Interviewer: The target is a GIY-YIG nuclease family protein from Streptomyces, with this sequence: MGDRVAGGNFHDRADEPALLYVIRHEGLAALKVGVVGAASREVRLRAHARQGWVTEMVTEFETGRQALQAERAVLGFLRECGATDRLPQREMPQGGYTETVAHADLVDLDGDLLAAIAQAAGRIIRRAHSPLHQWTRNYLAAGEAALDLIDEGHKALARKRLQTLLELGEEMVRHLGPREPQETPASV

The starting minibinder is: MSEEEKKKQRELMRRFFELMANITKLFTKLLEIAKKRPEHREEIIKLMRKQKKSMEELVEEISKNDPELKEIFSAQLKEFFKFFLPGE

Modelled complex:
Amino acid sequence: MGDRVAGGNFHDRADEPALLYVIRHEGLAALKVGVVGAASREVRLRAHARQGWVTEMVTEFETGRQALQAERAVLGFLRECGATDRLPQREMPQGGYTETVAHADLVDLDGDLLAAIAQAAGRIIRRAHSPLHQWTRNYLAAGEAALDLIDEGHKALARKRLQTLLELGEEMVRHLGPREPQETPASV
Amino acid sequence: MSEEEKKKQRELMRRFFELMANITKLFTKLLEIAKKRPEHREEIIKLMRKQKKSMEELVEEISKNDPELKEIFSAQLKEFFKFFLPGE
């Protein structure tokens, strides 16, 4: 059994069901994103509750590997949005301080919105083969090709190819805008 | 431009594309949230504006002394945020 240690190592249970959780601490003004094996859920969350953490969200994954990938992506995204501080180790003697986001960087965000951000990022990671993920992989690949084209002096071609990928991404985002009438049966 | 400066510029451009991909993934879901819970709309817009400003600063660093690069990356930003930030 690979127990959870400071830093979130979960390798021994990578193929077993696991949970991504988001918890909040009012006194420390912090959010923590973590993972736990499904069988250890109650023990882990109760231990956090004794330290003052309130559970905001729990999301299931078929494997611990998926849960760890989601944890890293959620933390990375929150840090890209400006949440760069974490709790010092002394305020997390049980471990896991590297997986925290200090609330001071997120003071302008409502607590329900913070939980929704973490939930959304977790859902995005769980759907790694979705059209959204496919687009992001294609966009990153086009970005790498554009770097080469720019170096070779073909900047107009780089712009054109990047613009094409942006137009596809905009179409995908548009499906989340105003509700559109659909013909029946579905035309997928 | 020195070899180190070229390497740093290329890394900054790669970071730009990574940020675009990550922002697209999350903000697409945040727009779904804003539709269902309109009380979060202003906070989501503030977050998007903070991110847009950060990326504008990255574009300025990438395109220092190269107006053609500035055109390319500014156009990417403008088109991308057109659908996330109304009127911008």
């Amino acid at each position: 059994m690979g127990d959870r240690v400071a830093g979130g190592n979960f390798h021994d249970r990578a193929d077993e069901p696991a949970l991504l959780y988001v918890i909040r601490h009012e006194g420390l003004a912090a959010l923590k994103v973590g993972v736990v094996g499904a069988a250890s859920r109650e023990v882990r969350l109760r231990a956090h509750a004794r330290q003052g953490w309130v559970t905001e969200m729990v999301t299931e994954f078929e494997t611990g590997r998926q849960a760890l990938q989601a944890e890293r992506a959620v933390l990375g995204f929150l840090r890209e949005c400006g949440a760069t501080d974490r709790l010092p180790q002394r305020e997390m003697p049980q471990g896991g301080y590297t997986e925290t986001v200090a609330h001071a960087d997120l003071v302008d965000l409502d607590g329900d919105l913070l939980a929704a951000i973490a939930q959304a990022a977790g859902r995005i990671i769980r759907r790694a083969h979705s059209p959204l993920h496919q687009w992001t992989r294609n966009y990153l690949a086009a970005g790498e090709a554009a770097l080469d084209l720019i170096d070779e002096g073909h900047k107009a071609l780089a712009r054109k190819r990047l613009q094409t990928l942006l137009e596809l991404g905009e179409e995908m985002v548009r499906h989340l805008g105003p509700r559109e009438p659909q013909e029946t049966p579905a035309s997928v | 431009m020195s070899e180190e400066e070229k390497k740093k510029q290329r890394e900054l451009m790669r970071r730009f594309f990574e940020l675009m991909a990550n922002i697209t993934k999350l903000f697409t879901k945040l727009l779904e949230i804003a539709k269902k819970r309109p009380e979060h709309r202003e906070e989501i817009i503030k977050l998007m504006r903070k991110q847009k400003k950060s990326m504008e600063e990255l574009v300025e660093e990438i395109s220092k002394n190269d107006p053609e690069l500035k055109e390319i990356f500014s156009a990417q930003l403008k088109e991308f945020f057109k659908f996330f930030l109304p009127g911008e």

Every structure and outcome discussed here comes from computation rather than measurement.

The first round changes the binder's arginine 10 to methionine. How does it fare?

Designer: It ranks far worse than the start. Arg10, in the binder's first helix, rests against the target's Leu147 and forms salt bridges with Asp148 and Asp151. With methionine, the model cannot place the binder reliably. Methionine could still touch a leucine but has no charge to offer the aspartates, so the lost salt bridges are the likely cause. The start remains the incumbent.

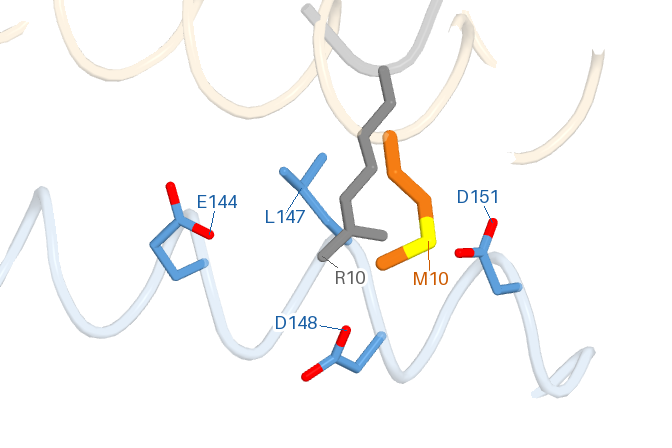
Arginine 10 (gray) to methionine (orange), laid onto the earlier design's pose, with the target's Leu147, Asp148 and Asp151 in blue. Here and below, any dashes link polar atoms that lie close in one sampled model; the discussion ignores those that don't recur across predictions.

Interviewer: What about glutamate 43 to serine, in the second helix?

Designer: That ranks better and becomes the incumbent. Glu43 lies against the target's Leu109 and Leu113, whereas serine has no lasting contact, so the contacts alone don't explain the gain. One possibility is that it helps to remove a negative charge near the target's Asp108 and Asp110.

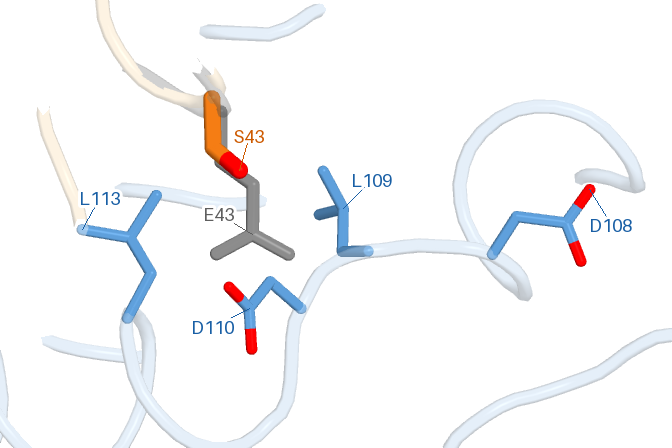
Glutamate 43 to serine, beside the target's Asp108, Leu109, Asp110 and Leu113.

Interviewer: Back in the first helix, what does threonine 24 to glutamate do?

Designer: It is predicted to destabilize the complex severely. Thr24 sits against the target's Trp135, and the variant has no dependable binding arrangement. Probably a longer, charged side chain fits poorly beside that aromatic ring, where it would have to shed water.

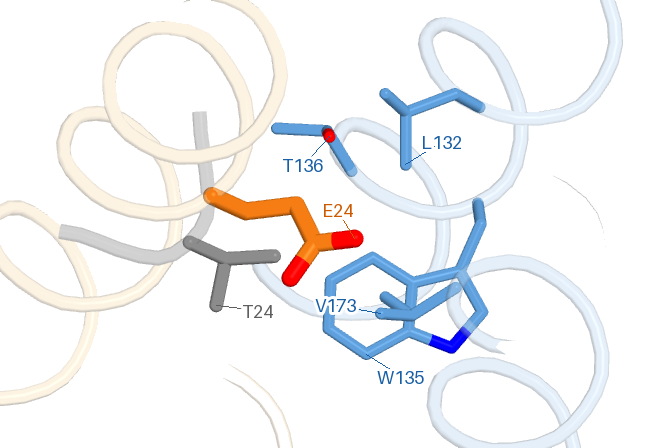
Threonine 24 to glutamate, with the target's Leu132, Trp135, Thr136 and Val173.

Interviewer: And glutamate 68 to aspartate, in the third helix?

Designer: The ranking is about the same, so the incumbent stays. Both side chains touch the target's Lys155. The edit keeps the negative charge, and the shorter reach appears to matter little.

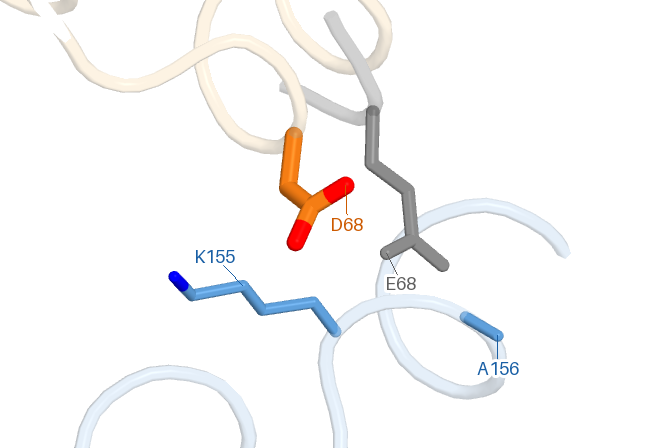
Glutamate 68 to aspartate, near the target's Lys155 and Ala156.

Interviewer: This round pairs asparagine 22 to arginine with leucine 30 to asparagine. What happens?

Designer: The pair ranks worse and is dropped. Both sit in the first helix. Arg22 keeps the old contact with the target's Glu80 and adds a salt bridge to it. Position 30 moves from the target's Phe77 to Ile117. A polar amide among those hydrophobic residues may cost more than the bridge returns, but neither edit is tested alone.

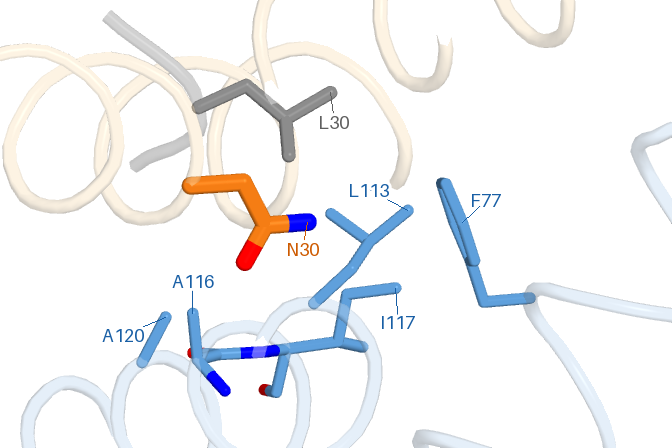
Leucine 30 to asparagine, among the target's Phe77, Leu113, Ile117 and Ala120.

Interviewer: How does phenylalanine 17 to glutamine compare?

Designer: By the model, that variant is far less likely to bind. Phe17 reaches from the first helix to the target's Tyr139, Gly143, Leu147 and Leu162. With glutamine, the binder's placement becomes uncertain. Glycine leaves room on a helix surface, and the ring presumably fills that hydrophobic hollow as a flexible, polar side chain cannot.

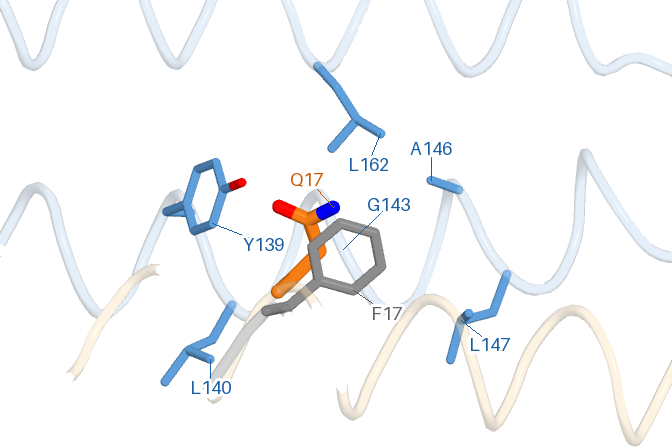
Phenylalanine 17 to glutamine, laid onto the earlier design's pose, with the target's Tyr139, Gly143, Leu147 and Leu162.

Interviewer: One turn along the helix, what about alanine 21 to aspartate?

Designer: It ranks far worse. The alanine's methyl group tucks against the target's Thr136 and Leu140, and aspartate yields no trustworthy model of the complex. The likely problem is a charge pushed into a close, partly hydrophobic space.

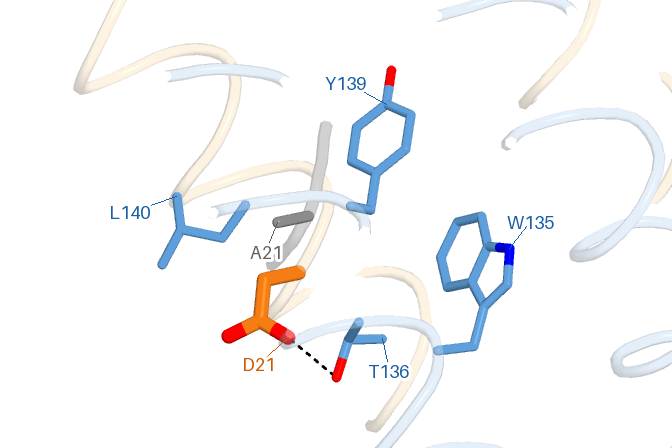
Alanine 21 to aspartate, facing the target's Thr136, Tyr139 and Leu140.

Interviewer: And alanine 21 to histidine?

Designer: That ranks worse than the incumbent too. Histidine keeps both of alanine's contacts, reaches the target's Arg137, and hydrogen-bonds to the side chain and backbone of Thr136. Extra contacts need not make a better design. Together, the two substitutions suggest that this site suits something small and nonpolar, and Ala21 stays.

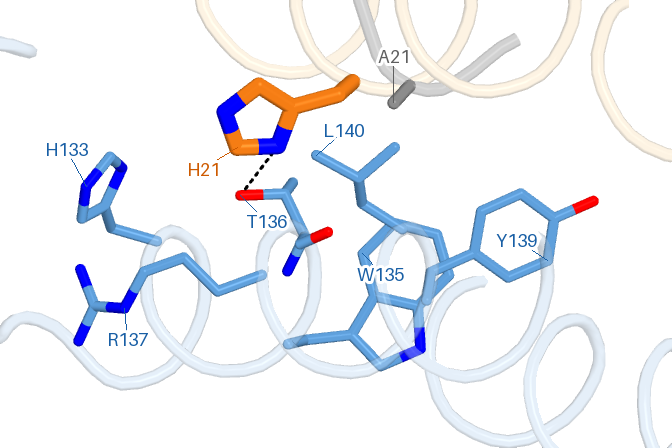
Alanine 21 to histidine, with the target's Thr136, Arg137 and Leu140.

Interviewer: In the third helix, what comes of phenylalanine 83 to lysine?

Designer: It ranks about level and isn't kept. Phe83 leans on the target's Val173 and Arg174. Lysine instead forms a salt bridge with the target's Glu170, but also brings its positive charge close to Arg174. The gain and the costs may cancel.

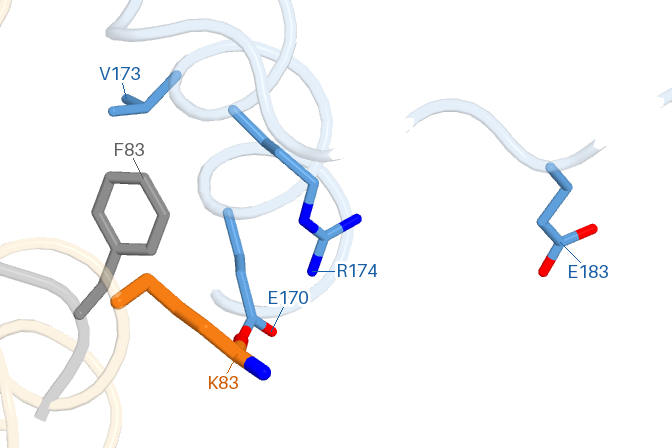
Phenylalanine 83 to lysine, near the target's Glu170, Val173 and Arg174.

Interviewer: What does lysine 29 to glutamate do in the first helix?

Designer: It is predicted to stabilize the complex greatly, and it joins Ser43 in the new incumbent. Lys29 touches the target's Ala120 and Ile124 without a charged partner. Glutamate keeps the Ala120 contact and forms salt bridges with the target's Arg123 and Arg127. Offering those arginines an opposite charge is the most plausible explanation, although some contacts also shift elsewhere.

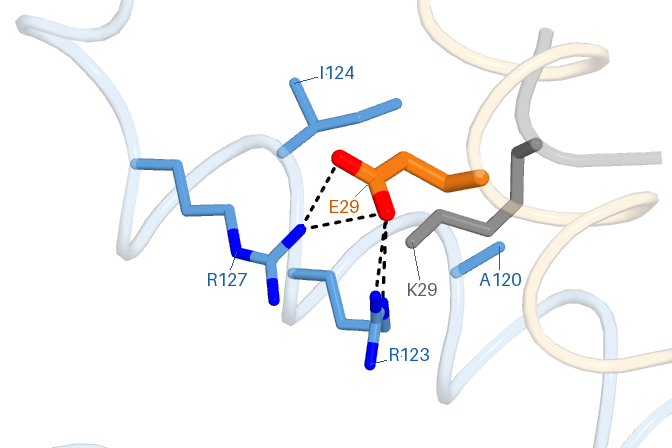
Lysine 29 to glutamate, with the target's Ala120, Arg123, Ile124 and Arg127.

Interviewer: A turn away, how about lysine 25 to leucine?

Designer: There is no clear change in rank, and lysine stays. Either residue contacts the target's Ile124, Leu132, His133 and Thr136. This suggests that lysine works here through its hydrocarbon stem, which leucine can replace without improving on it.

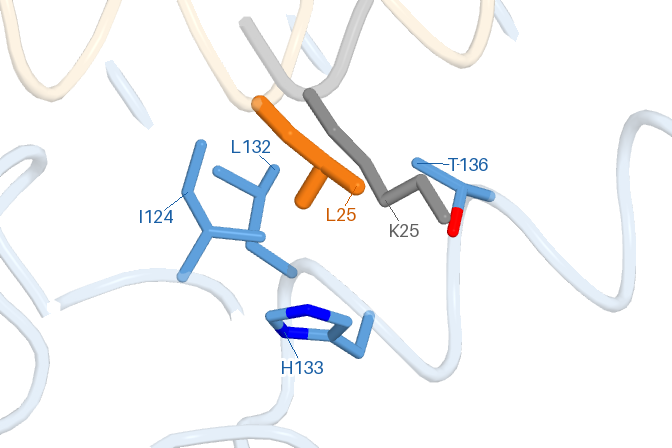
Lysine 25 to leucine, against the target's Ile124, Leu132, His133 and Thr136.

Interviewer: And arginine 15 to lysine, in the same helix?

Designer: The model finds it about as likely to bind, so the incumbent holds. Arg15 forms a salt bridge with the target's Glu80, while lysine finds no consistent partner. That bridge seems to contribute little, in contrast to those of the binder's Arg10.

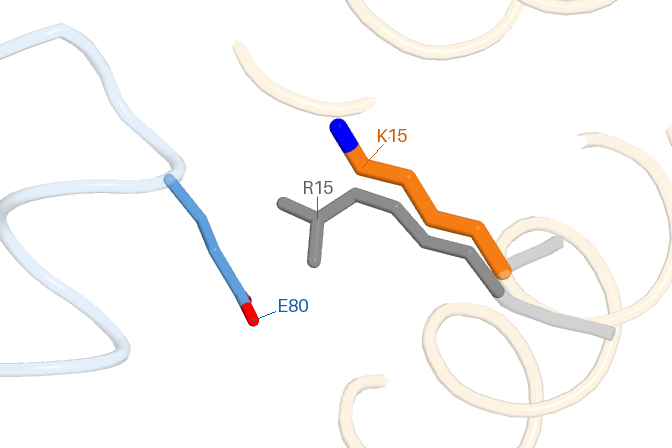
Arginine 15 to lysine, near the target's Glu80.

Interviewer: This round combines methionine 20 to isoleucine and isoleucine 23 to arginine. What is the result?

Designer: Together they rank better, and both first-helix edits are carried forward. Ile20 meets the target's Tyr139, as methionine does. Ile23 has no regular contact, but Arg23 reaches the target's Phe77, and a long arginine can lie favorably along an aromatic ring. Elsewhere, the binder's Leu30 regains contact with Phe77, and its Ser43 hydrogen-bonds to the target's backbone at Asp108. The credit can't be divided between the edits.

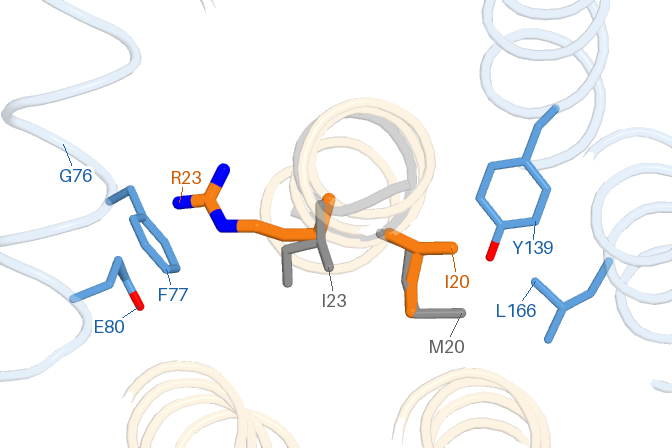
Methionine 20 to isoleucine and isoleucine 23 to arginine, with the target's Phe77, Glu80 and Tyr139.

Interviewer: Near the end of the first helix, what about lysine 35 to aspartate?

Designer: It ranks much the same and isn't adopted. Lys35 touches Pro178 in a target loop, and aspartate loses that contact. Since even a charge reversal makes little difference, the position looks peripheral.

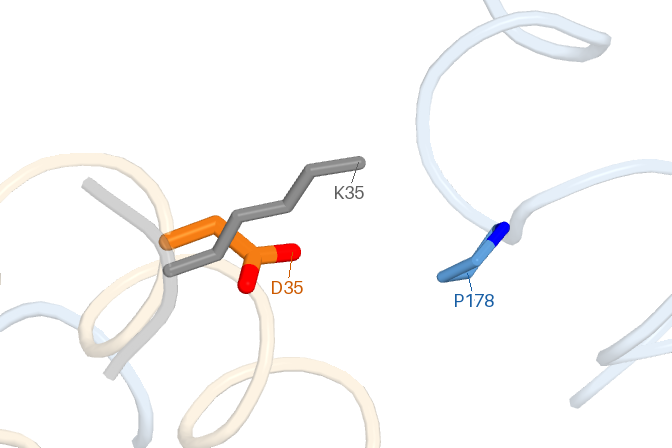
Lysine 35 to aspartate, near the target's Pro178.

Interviewer: How do arginine 14 to glutamine and leucine 26 to isoleucine fare together?

Designer: They are predicted to destabilize the complex, so neither is kept. Arg14, in the first helix, lies along the target's Leu147 and forms a salt bridge with Glu144, whereas glutamine offers only a hydrogen bond to Glu144. Further along, either residue at 26 touches the target's Phe77 and Ile124. The lost charge pair is the more visible suspect, but isoleucine's different branching could also matter.

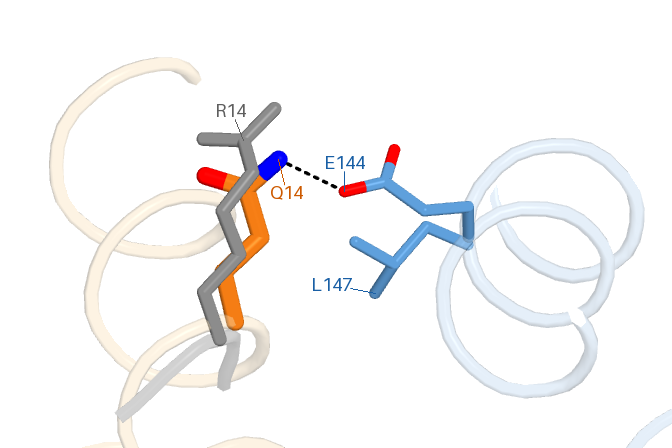
Arginine 14 to glutamine, beside the target's Glu144 and Leu147.

Interviewer: In the second helix, what does lysine 46 to tryptophan do?

Designer: The rank is essentially unchanged, and the incumbent stands. Lysine's salt bridge with the target's Asp108 gives way to tryptophan resting against Leu106 and Asp108. That target loop appears to accept either kind of contact.

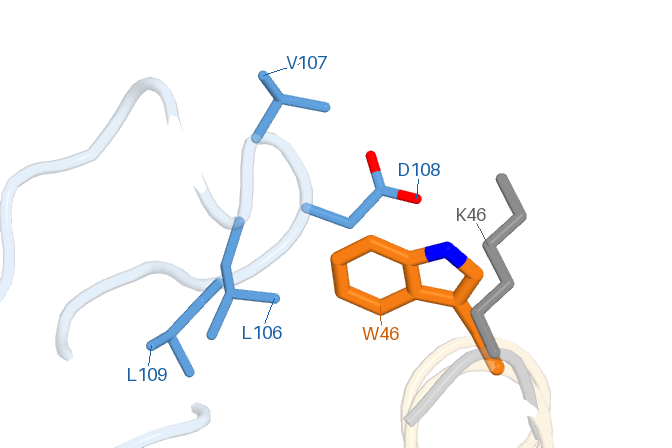
Lysine 46 to tryptophan, along the target's Leu106, Val107 and Asp108.

Interviewer: What about serine 43 to glutamate, together with alanine 75 to glycine?

Designer: By the model, that design is less likely to bind, and it is set aside. Glu43 recovers its contacts with the target's Leu109 and Leu113 but loses serine's hydrogen bond to the Asp108 backbone. Position 75 only grazes the target's Gln163 with either residue. The result agrees with the earlier preference for serine, though glycine could also loosen the binder's third helix.

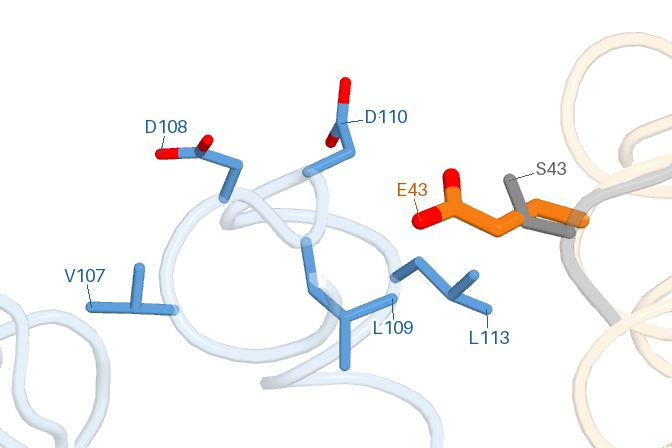
Serine 43 to glutamate, with the target's Asp108, Leu109, Asp110 and Leu113.

Interviewer: And phenylalanine 83 to lysine, now on the present incumbent?

Designer: Again it ranks about the same, and phenylalanine stays. Here Phe83 touches the target's Glu170, Val173 and Arg174, while lysine touches only Glu170. A level result in two backgrounds suggests that this ring is dispensable, unlike the binder's Phe17.

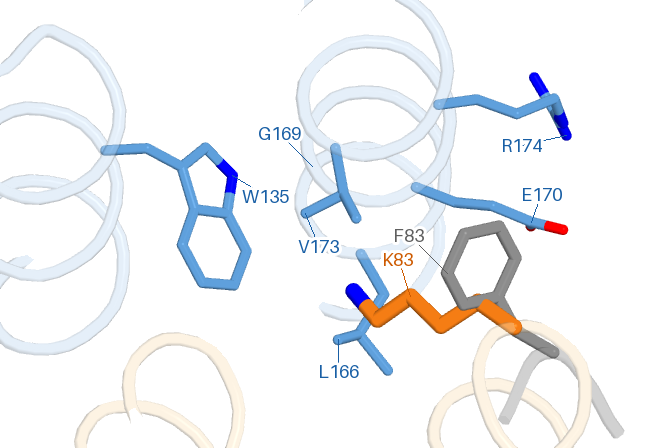
Phenylalanine 83 to lysine, with the target's Leu166, Glu170, Val173 and Arg174.

Interviewer: Which design ranks best overall?

Designer: The one carrying glutamate 43 to serine, lysine 29 to glutamate, methionine 20 to isoleucine and isoleucine 23 to arginine. It ranks far better than the start, and its interface is predicted with confidence. Its sequence is: MSEEEKKKQRELMRRFFELIANRTKLFTELLEIAKKRPEHRESIIKLMRKQKKSMEELVEEISKNDPELKEIFSAQLKEFFKFFLPGE

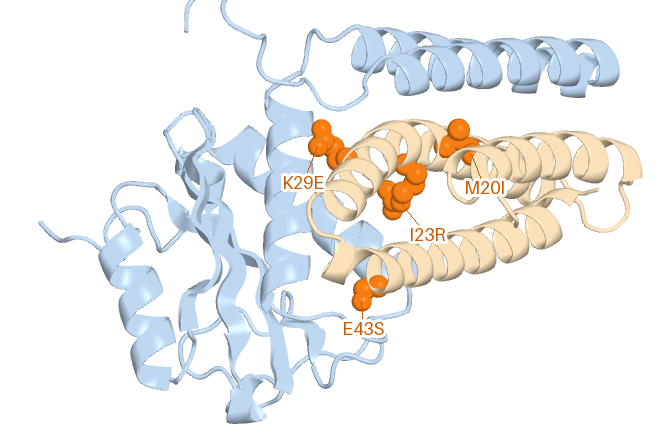
The whole final complex, with the target pale blue, the binder pale orange and the side chains that differ from the start as orange spheres.

Interviewer: So what does this target want from a binder?

Designer: The predictions favor an interface carried mainly by the first helix. Its core has an aromatic ring at 17 for the hollow around the target's Gly143, a small nonpolar residue at 21, and a compact, uncharged one at 24. Around that core, they favor matched charges: arginine at 10 for the target's Asp148 and Asp151, and glutamate at 29 for its Arg123 and Arg127. In the second helix, they prefer small, neutral serine at 43 beside the target's acidic loop.

Paired edits give less certain support to the binder's Arg14, Ile20, Arg23 and Leu30. Positions 15, 25, 35, 46, 68 and 83 tolerate the replacements tried. The predictions argue against acids at 21, 24 or 43, bulk at 21, a polar substitute for the ring at 17, and losing the charge match at 10 or 29.